The target was sarcosine oxidase subunit gamma from Actinomycetota, or possibly one domain of it.

Target sequence: MVDVTEVDDLAVVSVRGERVVDVAFGSSRLDDDVTVAGVRPGEWLVIGPSPAVEAAVGALDLTGFAHAVAITHGRVCIRVTGDTAPRMLEKVCSLDLADHMTPDGAATSASVAKVTCDLVRRDREGERSYLLLADCSYRRYLLDALRDAAAEFGR

Starting minibinder sequence: GPGFGISKEDFIAYIKRLLLVKESPKKTEEDKEEYFEIARSLAEEYKESSPEFYKKVIEVIEN

A model of the two together, with the target as the first chain:
């Protein structure tokens, strides 16, 4: 079983700077319903409900070289959840999604259906769950490709 | 600048892990090239701040 859902109620803020956020590159932290993911050297994504994201970003020390940019409307967010999510994603993604290589909380760049995405693993209700963030221009293509890949795993 | 929040050694290890796709017999050459492009894009973060390290990372990617 695997579910592919666009999550259209997430705010996404890009934070750039020098150790502004205590989250290592390649990993993420969940604080209540806000995910903070170290997606690139010197860049974190703060992802979640808009009020919570605003509060989390507002608590950061953004003096000096640090800055934050809301990118909510420039990204499509798609969540893939289920026991067979790794098998389904392997049809369209070359990244090793085994638990020891891409553990719960992992944040990484990936090519998914030939689209560059940020991938954040955050398991939900004991099931493997992967949040994919991509340029919004790929919204329809990426949803279609993922749902097509999911078809053989049922609902 | 010195604000990436990751050591140069850990960054190299991350790049090498990302490029393990290169060694997979199940992946097409097109899939492998996409991961090389991702790795190059990550390396670009160092091009202005540490040109010698940038060159080292590019050598790791290309070899």

All structures and binding effects described here were computed, not measured in a laboratory.

The first variant combined the binder edits R17I and Y46W. Arg17, in helix 1, had packed against the target's Met101 and hydrogen-bonded to its backbone, while Tyr46, in helix 2, had rested on the target's Pro41. The variant was a poorer predicted binder than the starting design, which remained the running best. It could not be placed reliably on the target. Isoleucine cannot make arginine's hydrogen bond and tryptophan needs more room than tyrosine, so either edit could have been responsible.

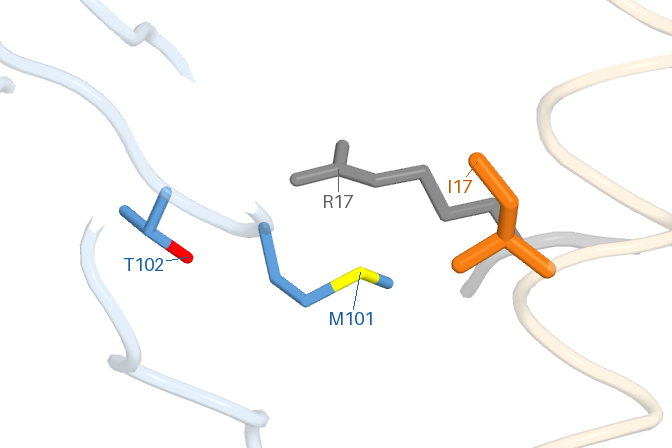
R17I overlaid on the earlier design's pose, with the old side chain gray, the new one orange and the target's Met101 and Thr102 blue. Only one of the repeated predictions is pictured each time, with dashes for its possible hydrogen bonds; the text goes by what most predictions agree on, which may be fewer bonds.

Next came F4Y and Y35Q. Phe4, in the binder's opening loop, had touched the target's Pro41. Tyr35, in helix 2, had lain against the target's Ser94, Leu95, Ala110 and Ser111, hydrogen-bonding to the backbone of Leu95 and Ser111. This variant was predicted to bind more tightly and became the running best. The binder shifted, leaving Tyr4 grazing the target's Glu18. Gln35 packed on Ser94 and Leu95 and hydrogen-bonded to Ser94 and the target's Ser109 backbone. A slim amide may suit this serine-rich patch, although the edits' contributions could not be separated.

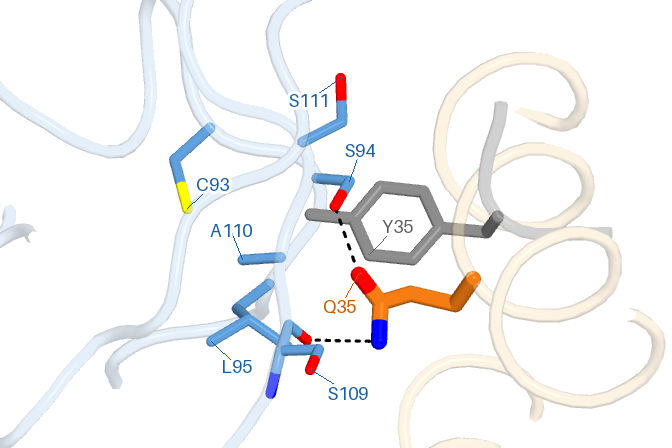
Y35Q among the target's Ser94, Leu95, Ser109 and Ser111.

P2S, L18I, V21R and I38T were made together. Pro2 had no lasting contact. In helix 1, Leu18 had touched the target's Ser109, and Val21 had brushed its Ser94, Asp96 and Met101. Ile38, in helix 2, had covered the target's Ser109 and Ala110. The combination was predicted to be very harmful, and no dependable pose emerged. Crowding by arginine or weaker nonpolar packing by threonine were possible causes.

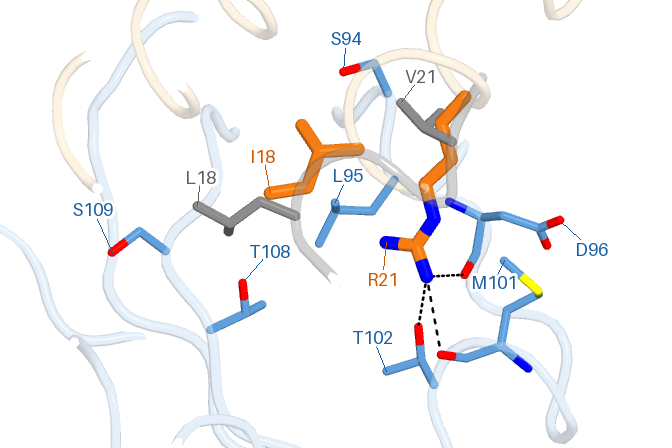
V21R and L18I near the target's Ser94, Asp96, Met101 and Ser109.

G3N and E34D altered a loop glycine with no regular partner and a helix 2 glutamate that had hydrogen-bonded to the target's Ser111 and formed a salt bridge with its Lys114. The result was a better predicted binder, and both edits were kept. Asn3 remained free, Asp34 preserved the glutamate's contacts, and the binder's Arg17 gained a hydrogen bond to the target's Phe25 backbone. The shorter acid may have held the same partners with less flexibility, but the contacts offered no clear explanation.

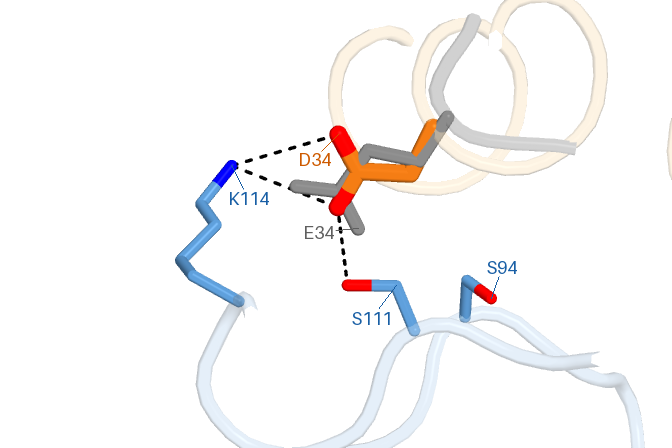
E34D beside the target's Ser111 and Lys114.

Q35P replaced the binder glutamine that bridged the target's Ser94, Leu95 and Ser109. Predicted binding was much weaker, with no trustworthy placement. Proline cannot make glutamine's side-chain hydrogen bonds and, lacking a backbone NH, probably also disturbed helix 2.

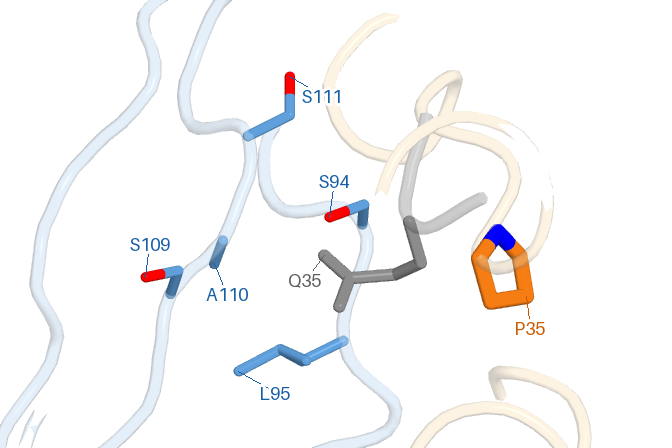
Q35P overlaid on the earlier design's pose, near the target's Ser94, Leu95 and Ser109.

K27I lay in the loop between the binder's first two helices. Lys27 had stretched along the target's Ser94, Leu95 and Asp96, hydrogen-bonding to the backbone of Glu90, Cys93 and Leu95. The variant was a far poorer predicted binder, and its pose was uncertain. Backbone carbonyls make a good seat for lysine's ammonium group, and a short hydrocarbon presumably left them unsatisfied.

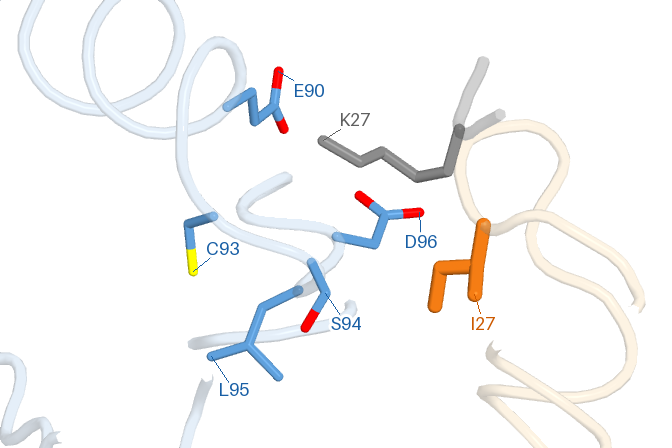
K27I by the target's Glu90, Cys93, Leu95 and Asp96.

Another variant carried S7Y, R17Q, D34A and Q35A. The binder's Ser7, in the opening loop, had no stable partner, and its Arg17 had contacted the target's Phe25 backbone and Gly26. Asp34 had held the target's Ser111 and Lys114, and Gln35 its Ser94, Leu95 and Ser109. Together the edits were predicted to be severely harmful, leaving no credible binding arrangement. The alanines removed neighboring polar links from helix 2, a plausible cause that this combination could not isolate.

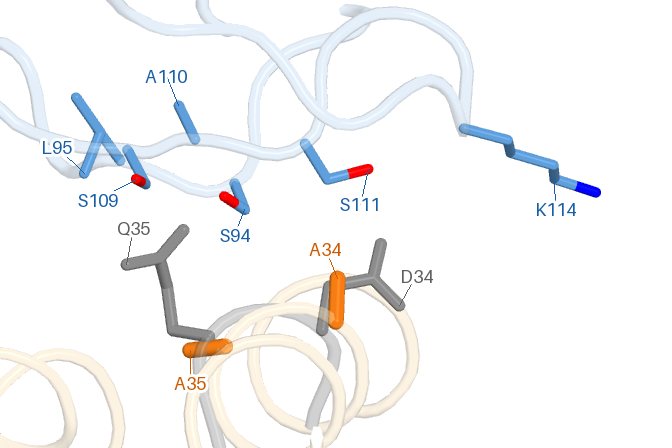
Q35A and D34A facing the target's Ser94, Ser109, Ser111 and Lys114.

D34K and I38F changed successive turns of helix 2, where Asp34 had paired with the target's Ser111 and Lys114, and Ile38 had nestled against its Ser109, Ala110 and Thr116. The variant was predicted to bind far more weakly and could not be positioned with confidence. Lysine would set like charges together at Lys114, while phenylalanine might be too bulky against the target's strands.

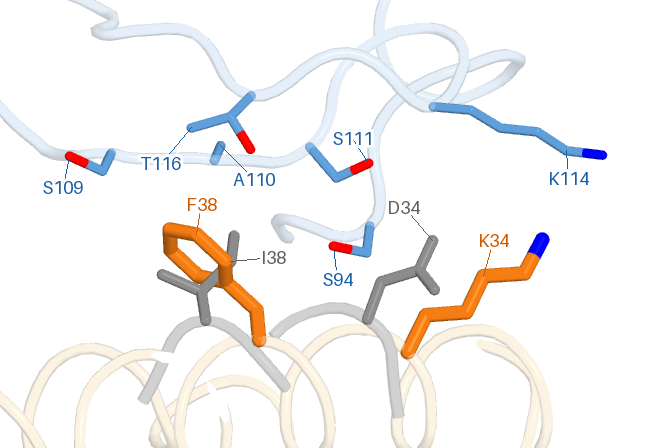
I38F and D34K opposite the target's Ser109, Ala110, Lys114 and Thr116.

With Q35R, arginine took the place of the glutamine linking the target's Ser94, Leu95 and Ser109. This made a poorer predicted binder. Arg35 packed on Ser94 and bonded to its backbone, but reached neither Leu95 nor Ser109. The whole binder shifted, and its Asp10 left the target's Phe25. The long, charged side chain apparently could not reproduce glutamine's bridge across the patch.

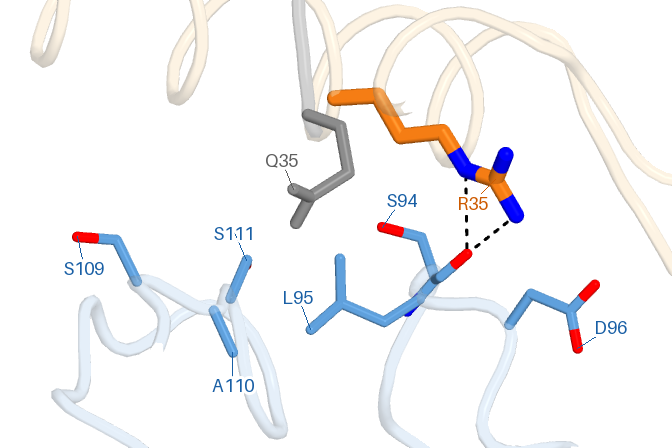
Q35R near the target's Ser94, Leu95 and Ser109.

G5K added a side chain in the opening loop, where Gly5 had only skimmed the target's Glu18. The edit was predicted to be harmless but brought no clear gain, so it was not adopted. Lys5 packed against Glu18 without forming a salt bridge, and such a loose contact was probably worth little.

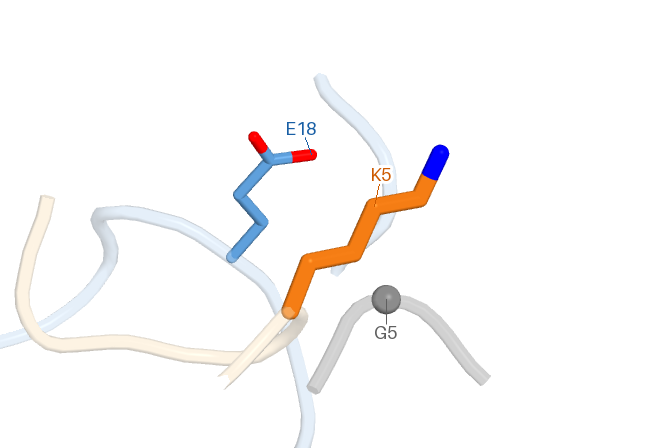
G5K next to the target's Glu18.

L42I exchanged one isomer for another in helix 2, where Leu42 had leaned on the target's Arg40. The variant was predicted to bind much more tightly and became the running best. Ile42 touched both Arg40 and the target's Pro41. The binder's Asp10 also gained contacts with Pro41 and the target's Phe25 backbone, although its Tyr14 and Arg17 lost some. Branching closer to the backbone probably gave a snugger fit against the proline ring and helped reseat helix 1.

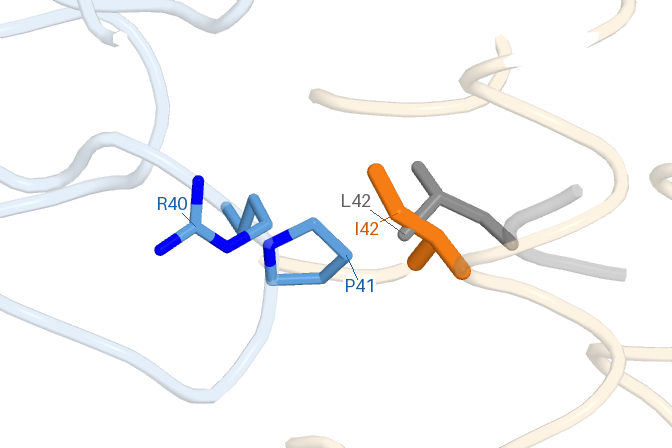
L42I against the target's Arg40 and Pro41.

S7R and E9K added positive charge around the start of helix 1. Ser7 had touched the target's Arg19, and Glu9 had formed a salt bridge with it. Predicted binding was essentially unchanged, and the running best stood. Arg7 packed on the target's Glu18 and Arg19 and bonded to the backbone of its Val21 and Val23, while Lys9 paired with its Asp22. The binder's Asp10 meanwhile lost hold of the target's Pro41 and Gly42, so gains and losses may have cancelled.

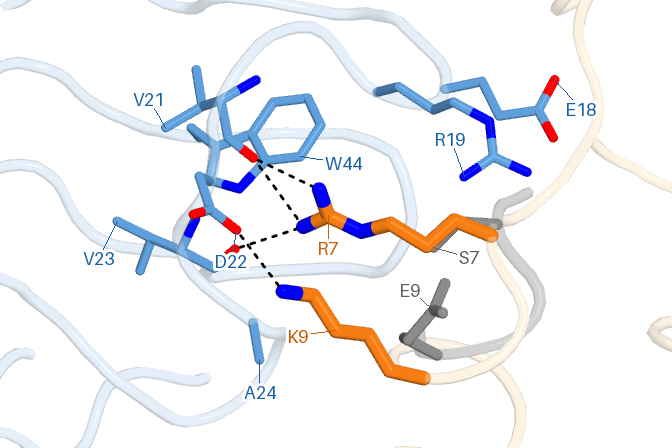
S7R and E9K along the target's Glu18, Arg19, Val21, Asp22 and Val23.

K27R, E30D, D34Y and Y46F formed the next variant. Lys27 had bonded to the backbone of the target's Cys93 and Leu95, Glu30 and Asp34 had both paired with its Lys114, and Tyr46 had bonded to its Pro41 backbone. The set was predicted to be harmful. Arg27 still found the target's backbone, at Glu90 and Cys93, but Asp30 lost contact, and Tyr34 traded the salt bridge for a bond to the Lys114 backbone. Phe46, with no hydroxyl, hardly met Pro41. Leaving Lys114 without an acidic partner was one likely cost.

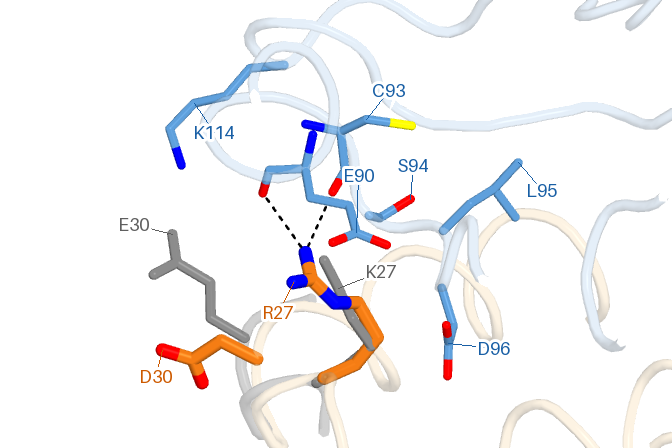
K27R and E30D near the target's Glu90, Cys93, Leu95 and Lys114.

Q35K edited the binder's Gln35, which by then touched the target's Ser94 and Leu95 and hydrogen-bonded to Ser94 and the backbone of Ser109 and Ser111. A much poorer predicted binder resulted, with no reliable pose. Like arginine, lysine is longer than glutamine, is charged, and cannot accept hydrogen bonds at its tip, any of which could have spoiled the fit.

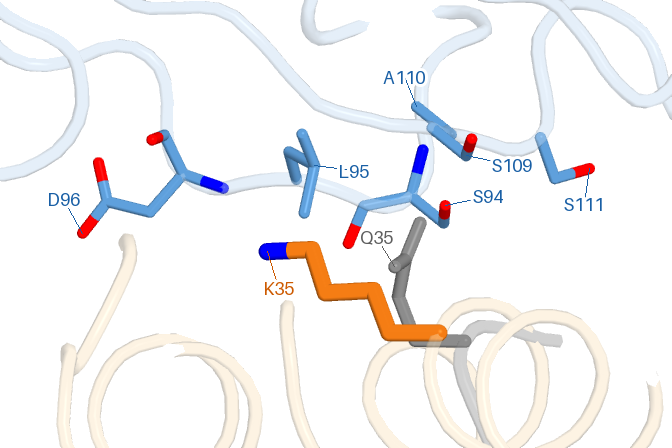
Q35K overlaid on the earlier design's pose, near the target's Ser94, Ser109 and Ser111.

G5K was then combined with A13M, R17L and L20Q in helix 1. Gly5 had brushed the target's Gly17 and Glu18. Ala13 and Arg17 had flanked its Phe25, the arginine also bonding to its Thr108, and Leu20 had touched its Met101. This variant was a better predicted binder, and all four edits were carried forward. Met13 and Leu17 both packed on Phe25, Gln20 stayed on Met101, and Lys5 just reached Glu18. Since G5K alone had changed little, a more complete nonpolar cover for the Phe25 ring was a reasonable, though unproven, explanation.

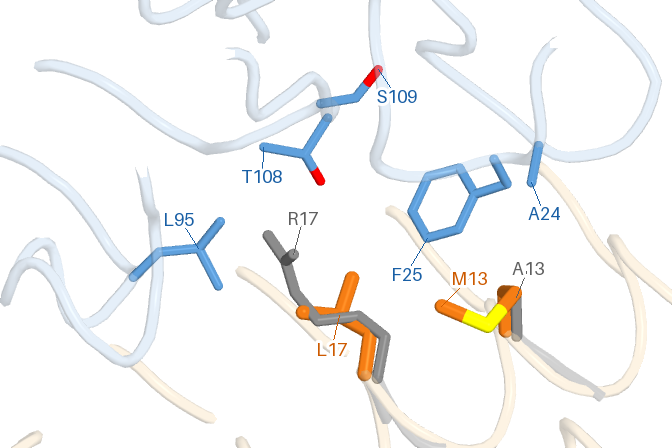
R17L and A13M beside the target's Ala24, Phe25 and Thr108.

G1N and N3P changed the binder's N-terminal tip, where Gly1 had no settled contact and Asn3 had come to rest on the target's Phe65. The pair was predicted to be neutral and was not retained. Asn1 stayed free and Pro3 also lay on Phe65, suggesting that this edge contact was undemanding.

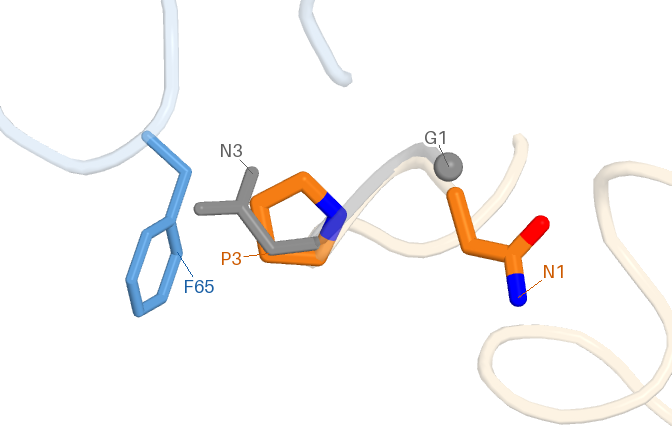
N3P and G1N near the target's Phe65.

Y14N replaced the helix 1 tyrosine that had packed on the target's Phe25 and Pro41. The variant was predicted to bind more weakly. Asn14 still touched both, but the binder's Asp10 lost its bond to the Phe25 backbone, and its Glu9 left the target's Ala24. A small polar group probably filled the space between the rings less well than tyrosine.

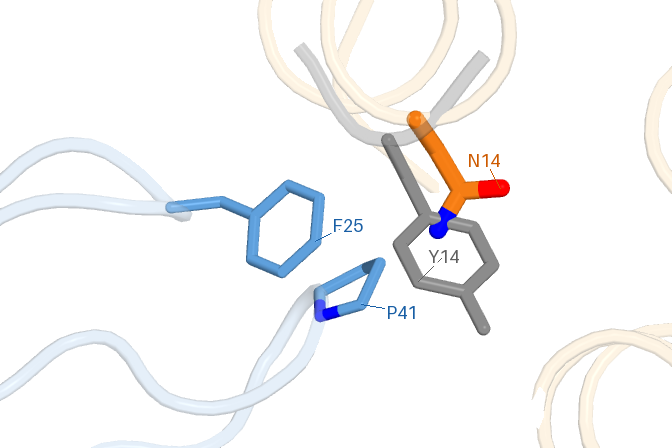
Y14N with the target's Phe25 and Pro41.

The best design overall carried G3N, F4Y, G5K, A13M, R17L, L20Q, E34D, Y35Q and L42I. It was a far better predicted binder than the starting design, with a confidently modelled interface.

Final sequence: GPNYKISKEDFIMYIKLLLQVKESPKKTEEDKEDQFEIARSIAEEYKESSPEFYKKVIEVIEN

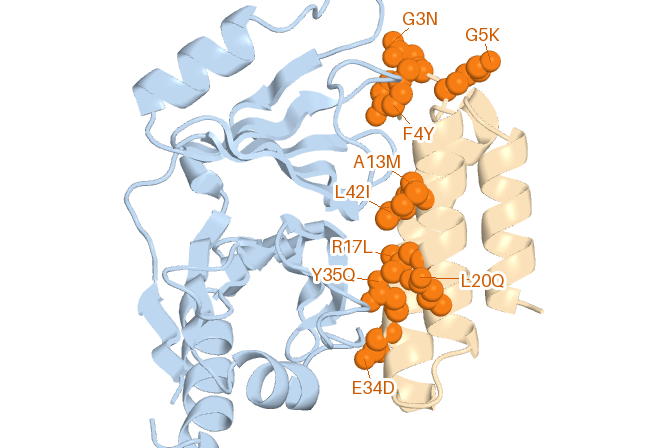
The final complex, with the target pale blue, the binder pale orange and side chains that differ from the start as orange spheres.

The predictions favored a binder that joined a nonpolar patch to a polar one. The target's Phe25, Arg40 and Pro41 called for close packing, best supported for isoleucine at binder position 42 and tyrosine at 14. Met13 and Leu17 also covered Phe25, and Ile38 lay on the target's Ser109 and Ala110, though these positions were edited only in combinations.

On the polar side, the predictions favored lysine at binder position 27, donating hydrogen bonds to the target's backbone around Cys93 and Leu95, and a neutral glutamine at 35, bridging its Ser94 and Ser109. Acids at 30 and 34 complemented the target's Lys114, again on evidence from combined edits. The clearest things to avoid were a hydrocarbon side chain at 27, proline or a positive charge at 35, and a small polar residue at 14. Every variant that removed the acid at 34 was also a poorer predicted binder, whereas added positive charge near the binder's N terminus, by itself, made little predicted difference.